User: A cysteine sits among the helices at this site on a TetR family transcriptional regulator from Burkholderiales, facing a 65-residue minibinder.

Target: MNSVIDRRQDILQHASSLLRTRGFNAFSHRDLAERTGVKSSSIHYHFPTKQDVGIALIQQYREDLAMTLQSLNNLPVSDRLACFVAPFVESAQSGNQWCLAGMLASDFNSLDELLRYEVRRFFDLAEHWLADQTLALQPELSPDDARVRAQSAMALLEGALLLARAQQDAQRMHNALTLFYALLGASPAKA

Starting binder: MDKRKKEEKKMQKELQELVKELVKAERSGGDPEEYKKVIEKFHEAKKELFKFRKKLRKEEEEEEE

Modelled complex:
């Protein structure tokens, strides 16, 4: 259990919390050392730069999302969507964190090219998947229309969470979810 | 191999049942304590499934020449 992989994962867990709370520009290897209880040299061994931390975090998040969504392939779309939004609901309830990907996107000009690429890959995955769900619920839509709805739905989630945090009001996320589902076609009773 | 694939599907089904609980907790106005309990169970079930899939992938690689 005390392997190099276990130490690396422990560092990433604390880094995720710091990044989602403070932003990319406001944490350091020293902050990670304090949070984890290990020396800065040990943090630097695993992650030579803060960019490496960010890259590892967003890659892990994208991989986790992809595997999670694959595991739910045979569920109704509405249940898949509920699972997709769960991290946003969880974060809104905590009141102190934004989305990892949203935070990196907000600090985009501070990121190196590889980290910028990984942020784009995450949103590409999420939005492509949301477009597929949209087409499953609304097969009459063109692929372009579904893509625009997915992009808008993703932006709604990010914005709702950002403002839920800023306003200290988790109800904003719940209110936004009603519109999120409607935009994707998950509320057919209103048609 | 058949047994391993059946166990993977069983674990996936268990994860999917937790999604139903998550949906129920979300619809009930998002009671923070109930939602927190369900999401924690979901995270643990997901962790176990992904660990099992990683082990299965390694075993398949070892069976190749």
């Amino acid at each position: 259990m005390n392997s190099v992989i276990d130490r690396r994962q422990d560092i990433l867990q604390h880094a995720s919390s710091l990044l989602r709370t403070r932003g990319f520009n406001a944490f350091s290897h020293r902050d990670l050392a304090e949070r984890t209880g290990v020396k800065s040299s040990s943090i630097h061994y695993h992650f030579p730069t803060k960019q490496d931390v960010g890259i590892a975090l967003i890659q892990q998040y994208r991989e986790d999302l992809a595997m999670t969504l694959q595991s739910l392939n045979n569920l109704p779309v509405s249940d898949r969507l509920a699972c997709f939004v769960a991290p946003f609901v969880e974060s809104a309830q905590s009141g102190n964190q934004w989305c990892l990907a949203g935070m990196l996107a907000s600090d985009f000009n501070s990121l190196d090219e590889l980290l910028r690429y990984e942020v784009r890959r995450f949103f590409d995955l999420a939005e492509h998947w949301l477009a597929d769900q949209t087409l499953a619920l609304q097969p009459e839509l063109s692929p372009d229309d579904a893509r625009v709805r997915a992009q808008s739905a993703m932006a709604l989630l990010e914005g709702a969470l950002l403002l839920a945090r800023a306003q200290q009001d988790a109800q904003r996320m719940h209110n936004a979810l009603t519109l999120f589902y409607a935009l994707l076609g998950a509320s057919p009773a209103k048609a | 191999m058949d047994k391993r694939k059946k166990e993977e599907k069983k674990m996936q089904k268990e994860l999917q049942e937790l999604v139903k609980e998550l949906v129920k907790a979300e619809r009930s106005g998002g009671d923070p304590e109930e939602y927190k309990k369900v999401i924690e169970k979901f995270h643990e079930a997901k962790k176990e499934l992904f660990k099992f899939r990683k082990k299965l992938r390694k075993e398949e690689e070892e069976e190749e020449e």

How do they meet?

Expert: Binder helix 1 lies along target S71, L75 and D79. Helix 2 runs from target V89 and E90, past the cysteine, C83, to M67 and T68. Every structure and binding effect here comes from computation, with none measured.

User: Binder H43 and L49, in helix 2, graze target E90 and S71 respectively. What does H43K/L49F do?

Expert: Predicted affinity is much higher, making this mutant the current lead. K43 forms a salt bridge with E90, while F49 still only grazes S71, and binder R53 loses its hydrogen bond there. The charge pair may contribute, but neither edit is tested alone.

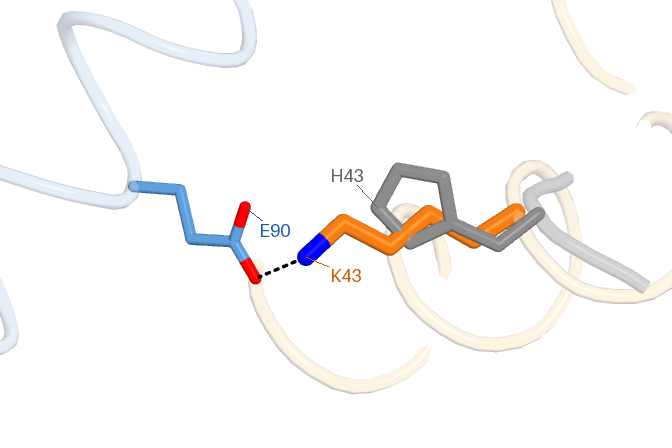
H43K near target E90, with the old side chain gray, the new one orange and target residues blue. The close-ups each come from a single predicted structure, whose polar contacts are dashed; some don't hold up in repeat predictions, and the text doesn't count them.

User: And E26T/K43L? E26, in helix 1, hydrogen-bonds to target Y181, and K43 has that bridge.

Expert: It is expected to hurt badly, and no reliable pose emerges. Threonine may be too short to reach Y181, and leucine cannot pair with a charge.

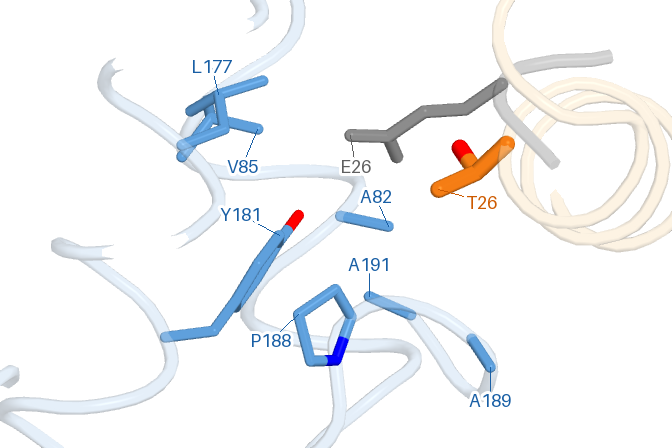
E26T with target residues including L177, Y181 and A189.

User: In S28E/K36Y, S28 on helix 1 has no stable contact, and K36 on helix 2 brushes target Q93.

Expert: This mutant is far less likely to bind, by the model. Y36 packs against target V89 and Q93, and E28 finds no partner. Binder K46 loses its bonds to target D64 and T68, but the contacts leave the cause unclear.

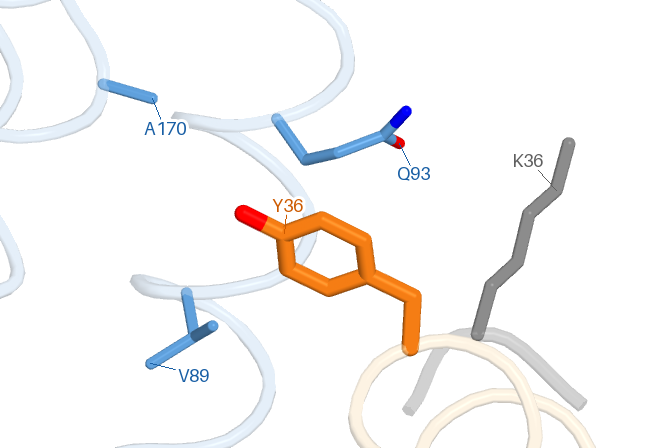
K36Y with target V89, Q93 and A170.

User: Q16, in helix 1, hydrogen-bonds to target N74 and the S71 backbone and rests on L75. What about Q16F/K43F, which also replaces E90's partner?

Expert: Predicted affinity is far lower, with no dependable placement. Phenylalanine can make none of those polar bonds, which may be why.

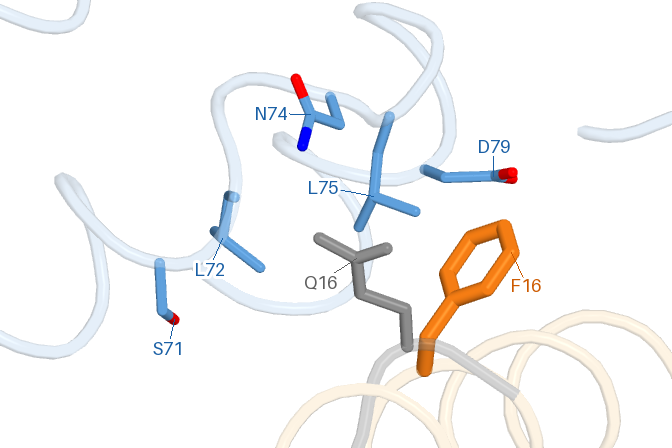
Q16F with target residues including S71, N74 and L75.

User: Q12E/R53K? Q12, in helix 1, hydrogen-bonds to the target's S71 backbone, and R53, in helix 2, skims Q70.

Expert: It is expected to hurt. E12 loses the bond, and K53 settles against target M67. A likely factor is that glutamate lacks glutamine's amide donor for a backbone carbonyl.

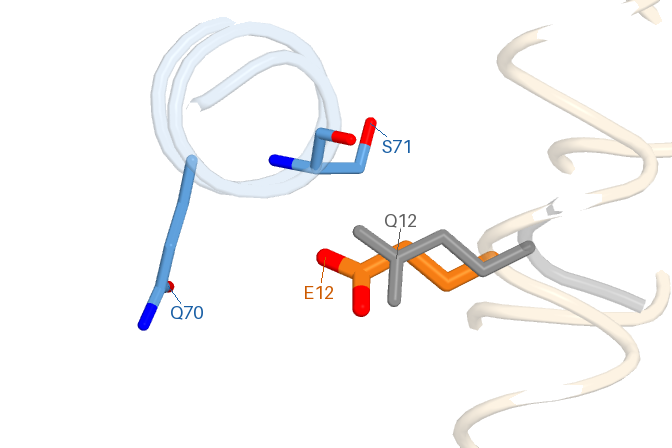
Q12E beside target Q70 and S71.

User: Q16W/R27Q changes the glutamine bonded to S71 and N74, plus a helix 1 arginine resting on target A189.

Expert: Binding is much less likely, by the model, and the pose is uncertain. Tryptophan may be too bulky for this polar spot, though R27Q could share the blame.

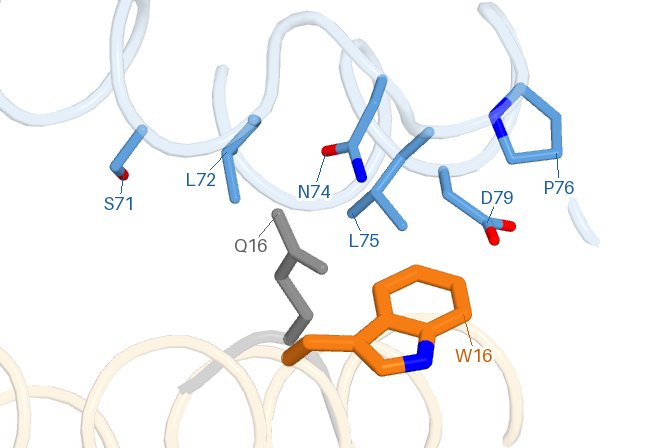
Q16W laid onto the earlier pose, near target S71, N74 and L75.

User: What of K36V/K43S, at the lysines that brush target Q93 and bridge to E90?

Expert: Predicted affinity is much lower. V36 packs on Q93 and S43 hydrogen-bonds to E90, but binder Q16 loses its bond to N74, and K46 its bridge to D64. The shorter side chains may let the binder shift.

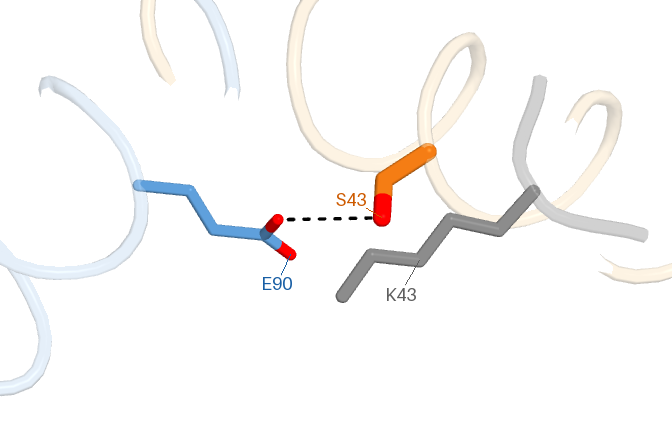
K43S beside target E90.

User: K36Y/F50L? K36 brushes Q93, and F50, in helix 2, lies on target M67 and T68.

Expert: This is expected to help, and it becomes the current lead. Y36 packs against target V89, Q93 and H174, hydrogen-bonding to the histidine, while L50 lies on D64 and M67. Tyrosine's ring and hydroxyl plausibly suit this partly polar patch, yet the same edit fared poorly alongside S28E, so context matters. Binder K46 again loses its D64 and T68 bonds, so they appear dispensable.

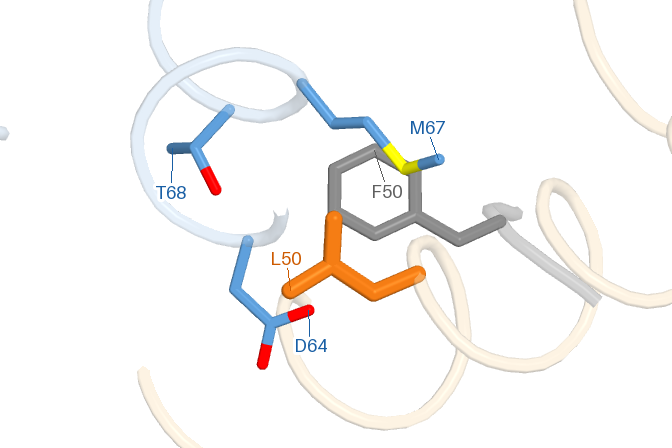
F50L with target D64, M67 and T68.

User: Now R27 rests on target P188 and A189, and L50 on D64 and M67. How does R27G/L50Y fare?

Expert: It is far less likely to bind, by the model, which cannot place it reliably. Glycine removes packing and can loosen a helix, while tyrosine's hydroxyl may fit poorly at 50.

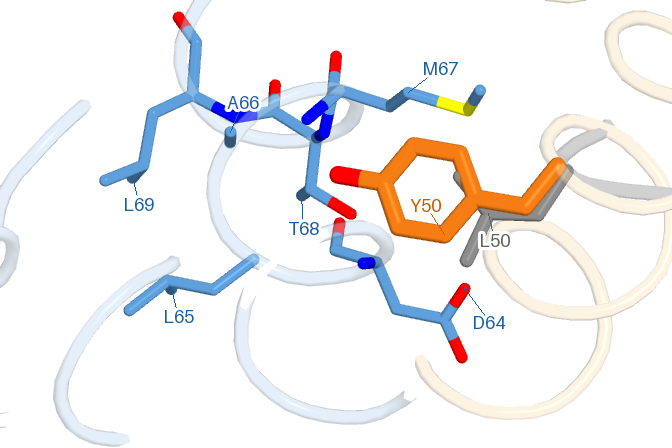
L50Y laid onto the earlier pose, near target D64, M67 and T68.

User: V19M/E26R? V19, in helix 1, packs against target L75 and D79, and E26 bonds to Y181.

Expert: Predicted affinity is sharply lower, without a trustworthy pose. Methionine may crowd the interface, and arginine cannot accept a hydrogen bond as glutamate does.

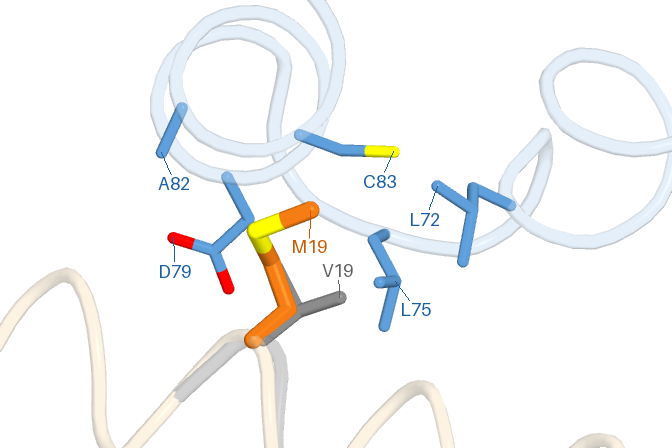
V19M laid onto the earlier pose, near target L75, D79 and C83.

User: R27K/L50A revisits the contacts with target P188 and A189, and with D64 and M67.

Expert: It is expected to hurt greatly, and no convincing complex forms. Alanine may leave M67 uncovered, or lysine may substitute poorly for arginine despite sharing its charge.

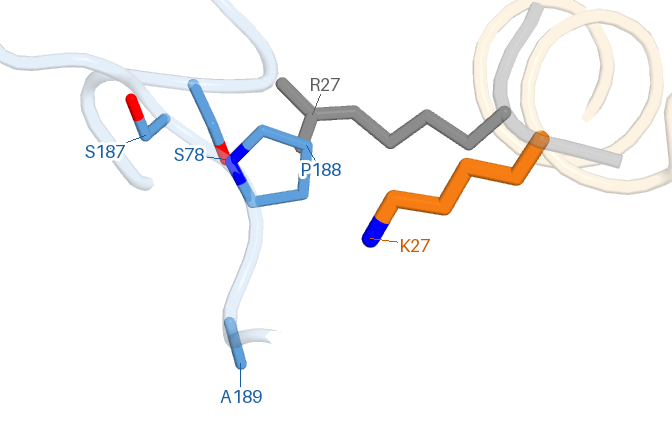
R27K with target S78, S187, P188 and A189.

User: And V19A/P32L? V19 lies on L75 and D79, while P32, in helix 2, has no lasting target contact.

Expert: Predicted affinity is higher, so the current lead takes both edits. A19 only skims L75, D79 and C83, binder L22 gains packing on C83, and L32 reaches target H174. Alanine may let helix 1 settle while leucine adds nonpolar contact, but their shares are unknown.

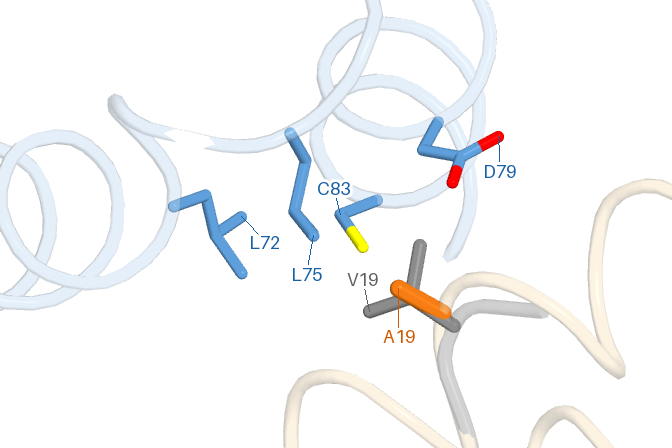
V19A with target L72, L75, D79 and C83.

User: In K20R/K46R, K20 on helix 1 grazes target L75 and D79, and K46 on helix 2 packs against T68.

Expert: Predicted affinity is essentially unchanged, and the current lead stays. R46 adds a hydrogen bond to T68, and R20 just brushes D79. Both positions seem to accept either basic residue.

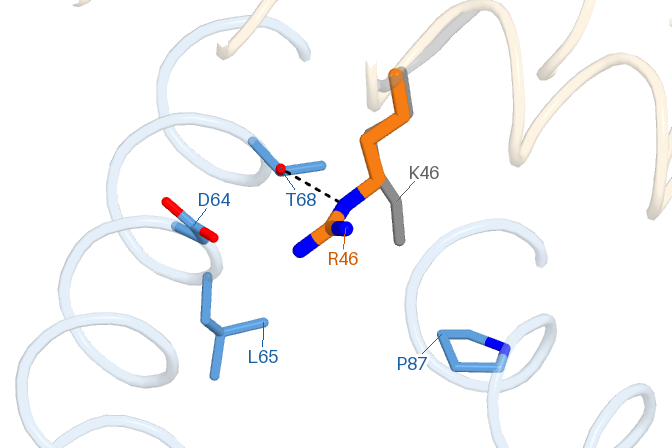
K46R with target D64, L65, T68 and P87.

User: Q12N/K20N shortens the glutamine bonded to the S71 backbone and the lysine grazing L75 and D79.

Expert: The mutant is less likely to bind, by the model. N12 loses the bond, and N20 skims D79. Asparagine keeps the amide but is one carbon shorter, so reach probably matters at 12.

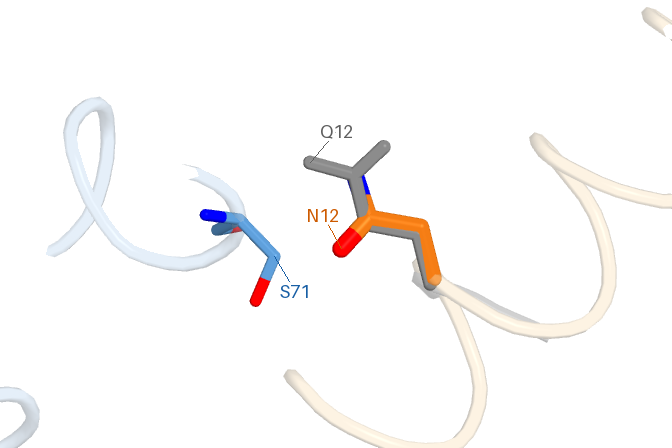
Q12N beside target S71.

User: K43E/F49Y? K43 bridges to target E90, and F49 now packs on S71.

Expert: It is expected to make little difference and is not kept. E43 packs on target P87 and E90 despite the like charge, binder E40's like-charge contact with E90 disappears, and Y49 stays on S71. The salt bridge thus seems optional here, though compensation is possible.

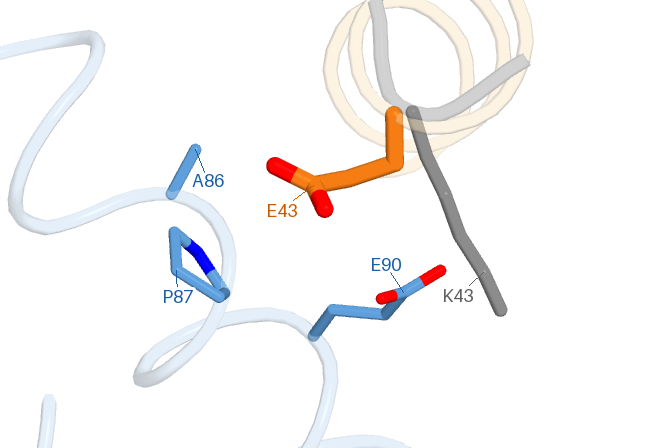
K43E with target A86, P87 and E90.

User: Helix 2's Y35 and Y36 both lie on target V89 and H174, with Y36 also touching Q93 and bonding to H174. What about Y35S/Y36L?

Expert: Predicted affinity is far lower. S35 has no stable contact, L36 keeps only Q93, and binder L32 moves from H174 to Q93. Losing both rings probably leaves this patch poorly covered.

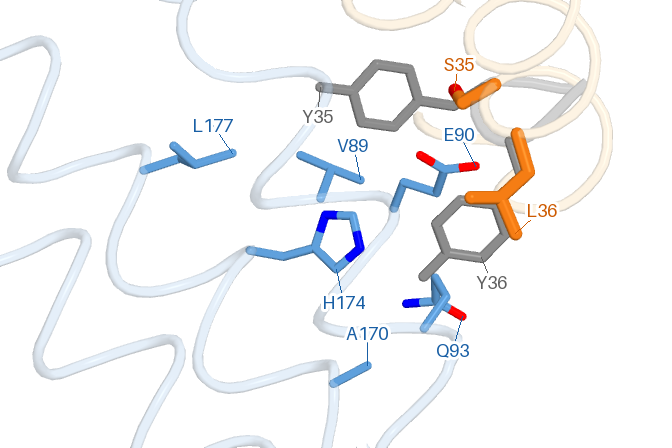
Y35S and Y36L with target residues including V89, Q93 and H174.

User: R53E/K54E? In helix 2, R53 hydrogen-bonds to target Q70 and the M67 backbone, while K54 bridges to D64 and touches M67.

Expert: It is expected to hurt. E53 merely packs on M67, and E54 loses steady contact. Glutamates cannot donate those bonds and may be repelled by D64.

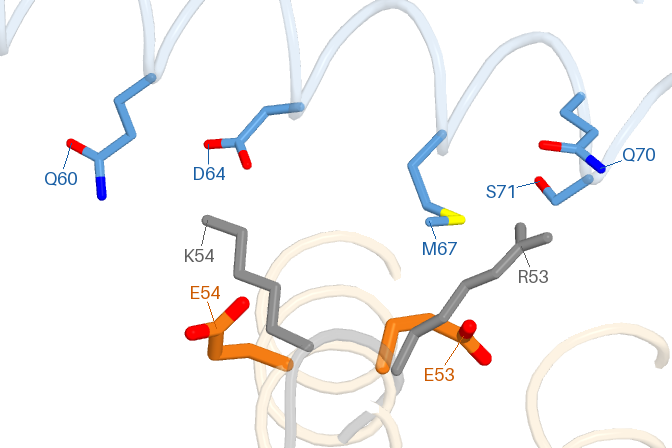
R53E and K54E with target residues including D64, M67 and Q70.

User: Which design comes out best overall, and what does this target want?

Expert: The best carries V19A/P32L/K36Y/H43K/L49F/F50L, with a confidently modelled interface and much higher predicted affinity than the start.

Final binder: MDKRKKEEKKMQKELQELAKELVKAERSGGDLEEYYKVIEKFKEAKKEFLKFRKKLRKEEEEEEE

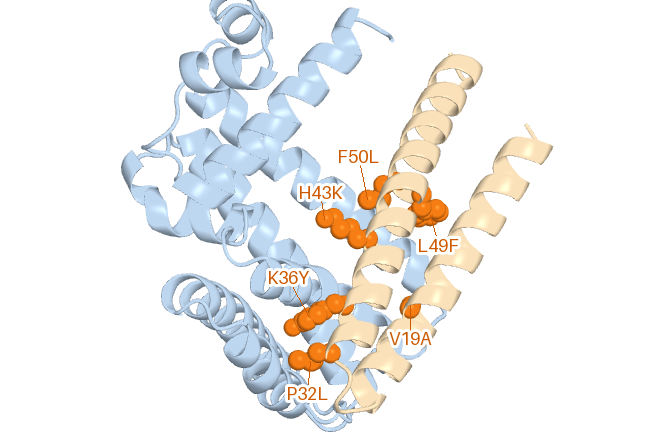
The final complex, with the target pale blue, the binder pale orange and changed side chains as orange spheres.

Since edits come in pairs, individual preferences are inferred. On helix 1, the predictions favor glutamines at 12 and 16 for the target's S71 backbone and N74, a small residue at 19, glutamate at 26 for Y181, and arginine at 27 by A189. Binder L22 and F42 cover target C83.

On helix 2, they favor L32, Y35 and Y36 over the target's V89 and H174 patch, leucine at 50 against M67, and basic residues at 53 and 54 toward Q70 and D64. Position 43 tolerates lysine or glutamate, and 49 either phenylalanine or tyrosine.

They disfavor mutants with aromatics at 16, a shorter or acidic residue at 12, methionine at 19, leucine, phenylalanine or serine at 43, alanine or tyrosine at 50, both tyrosines removed from 35 and 36, or acids at 53 and 54.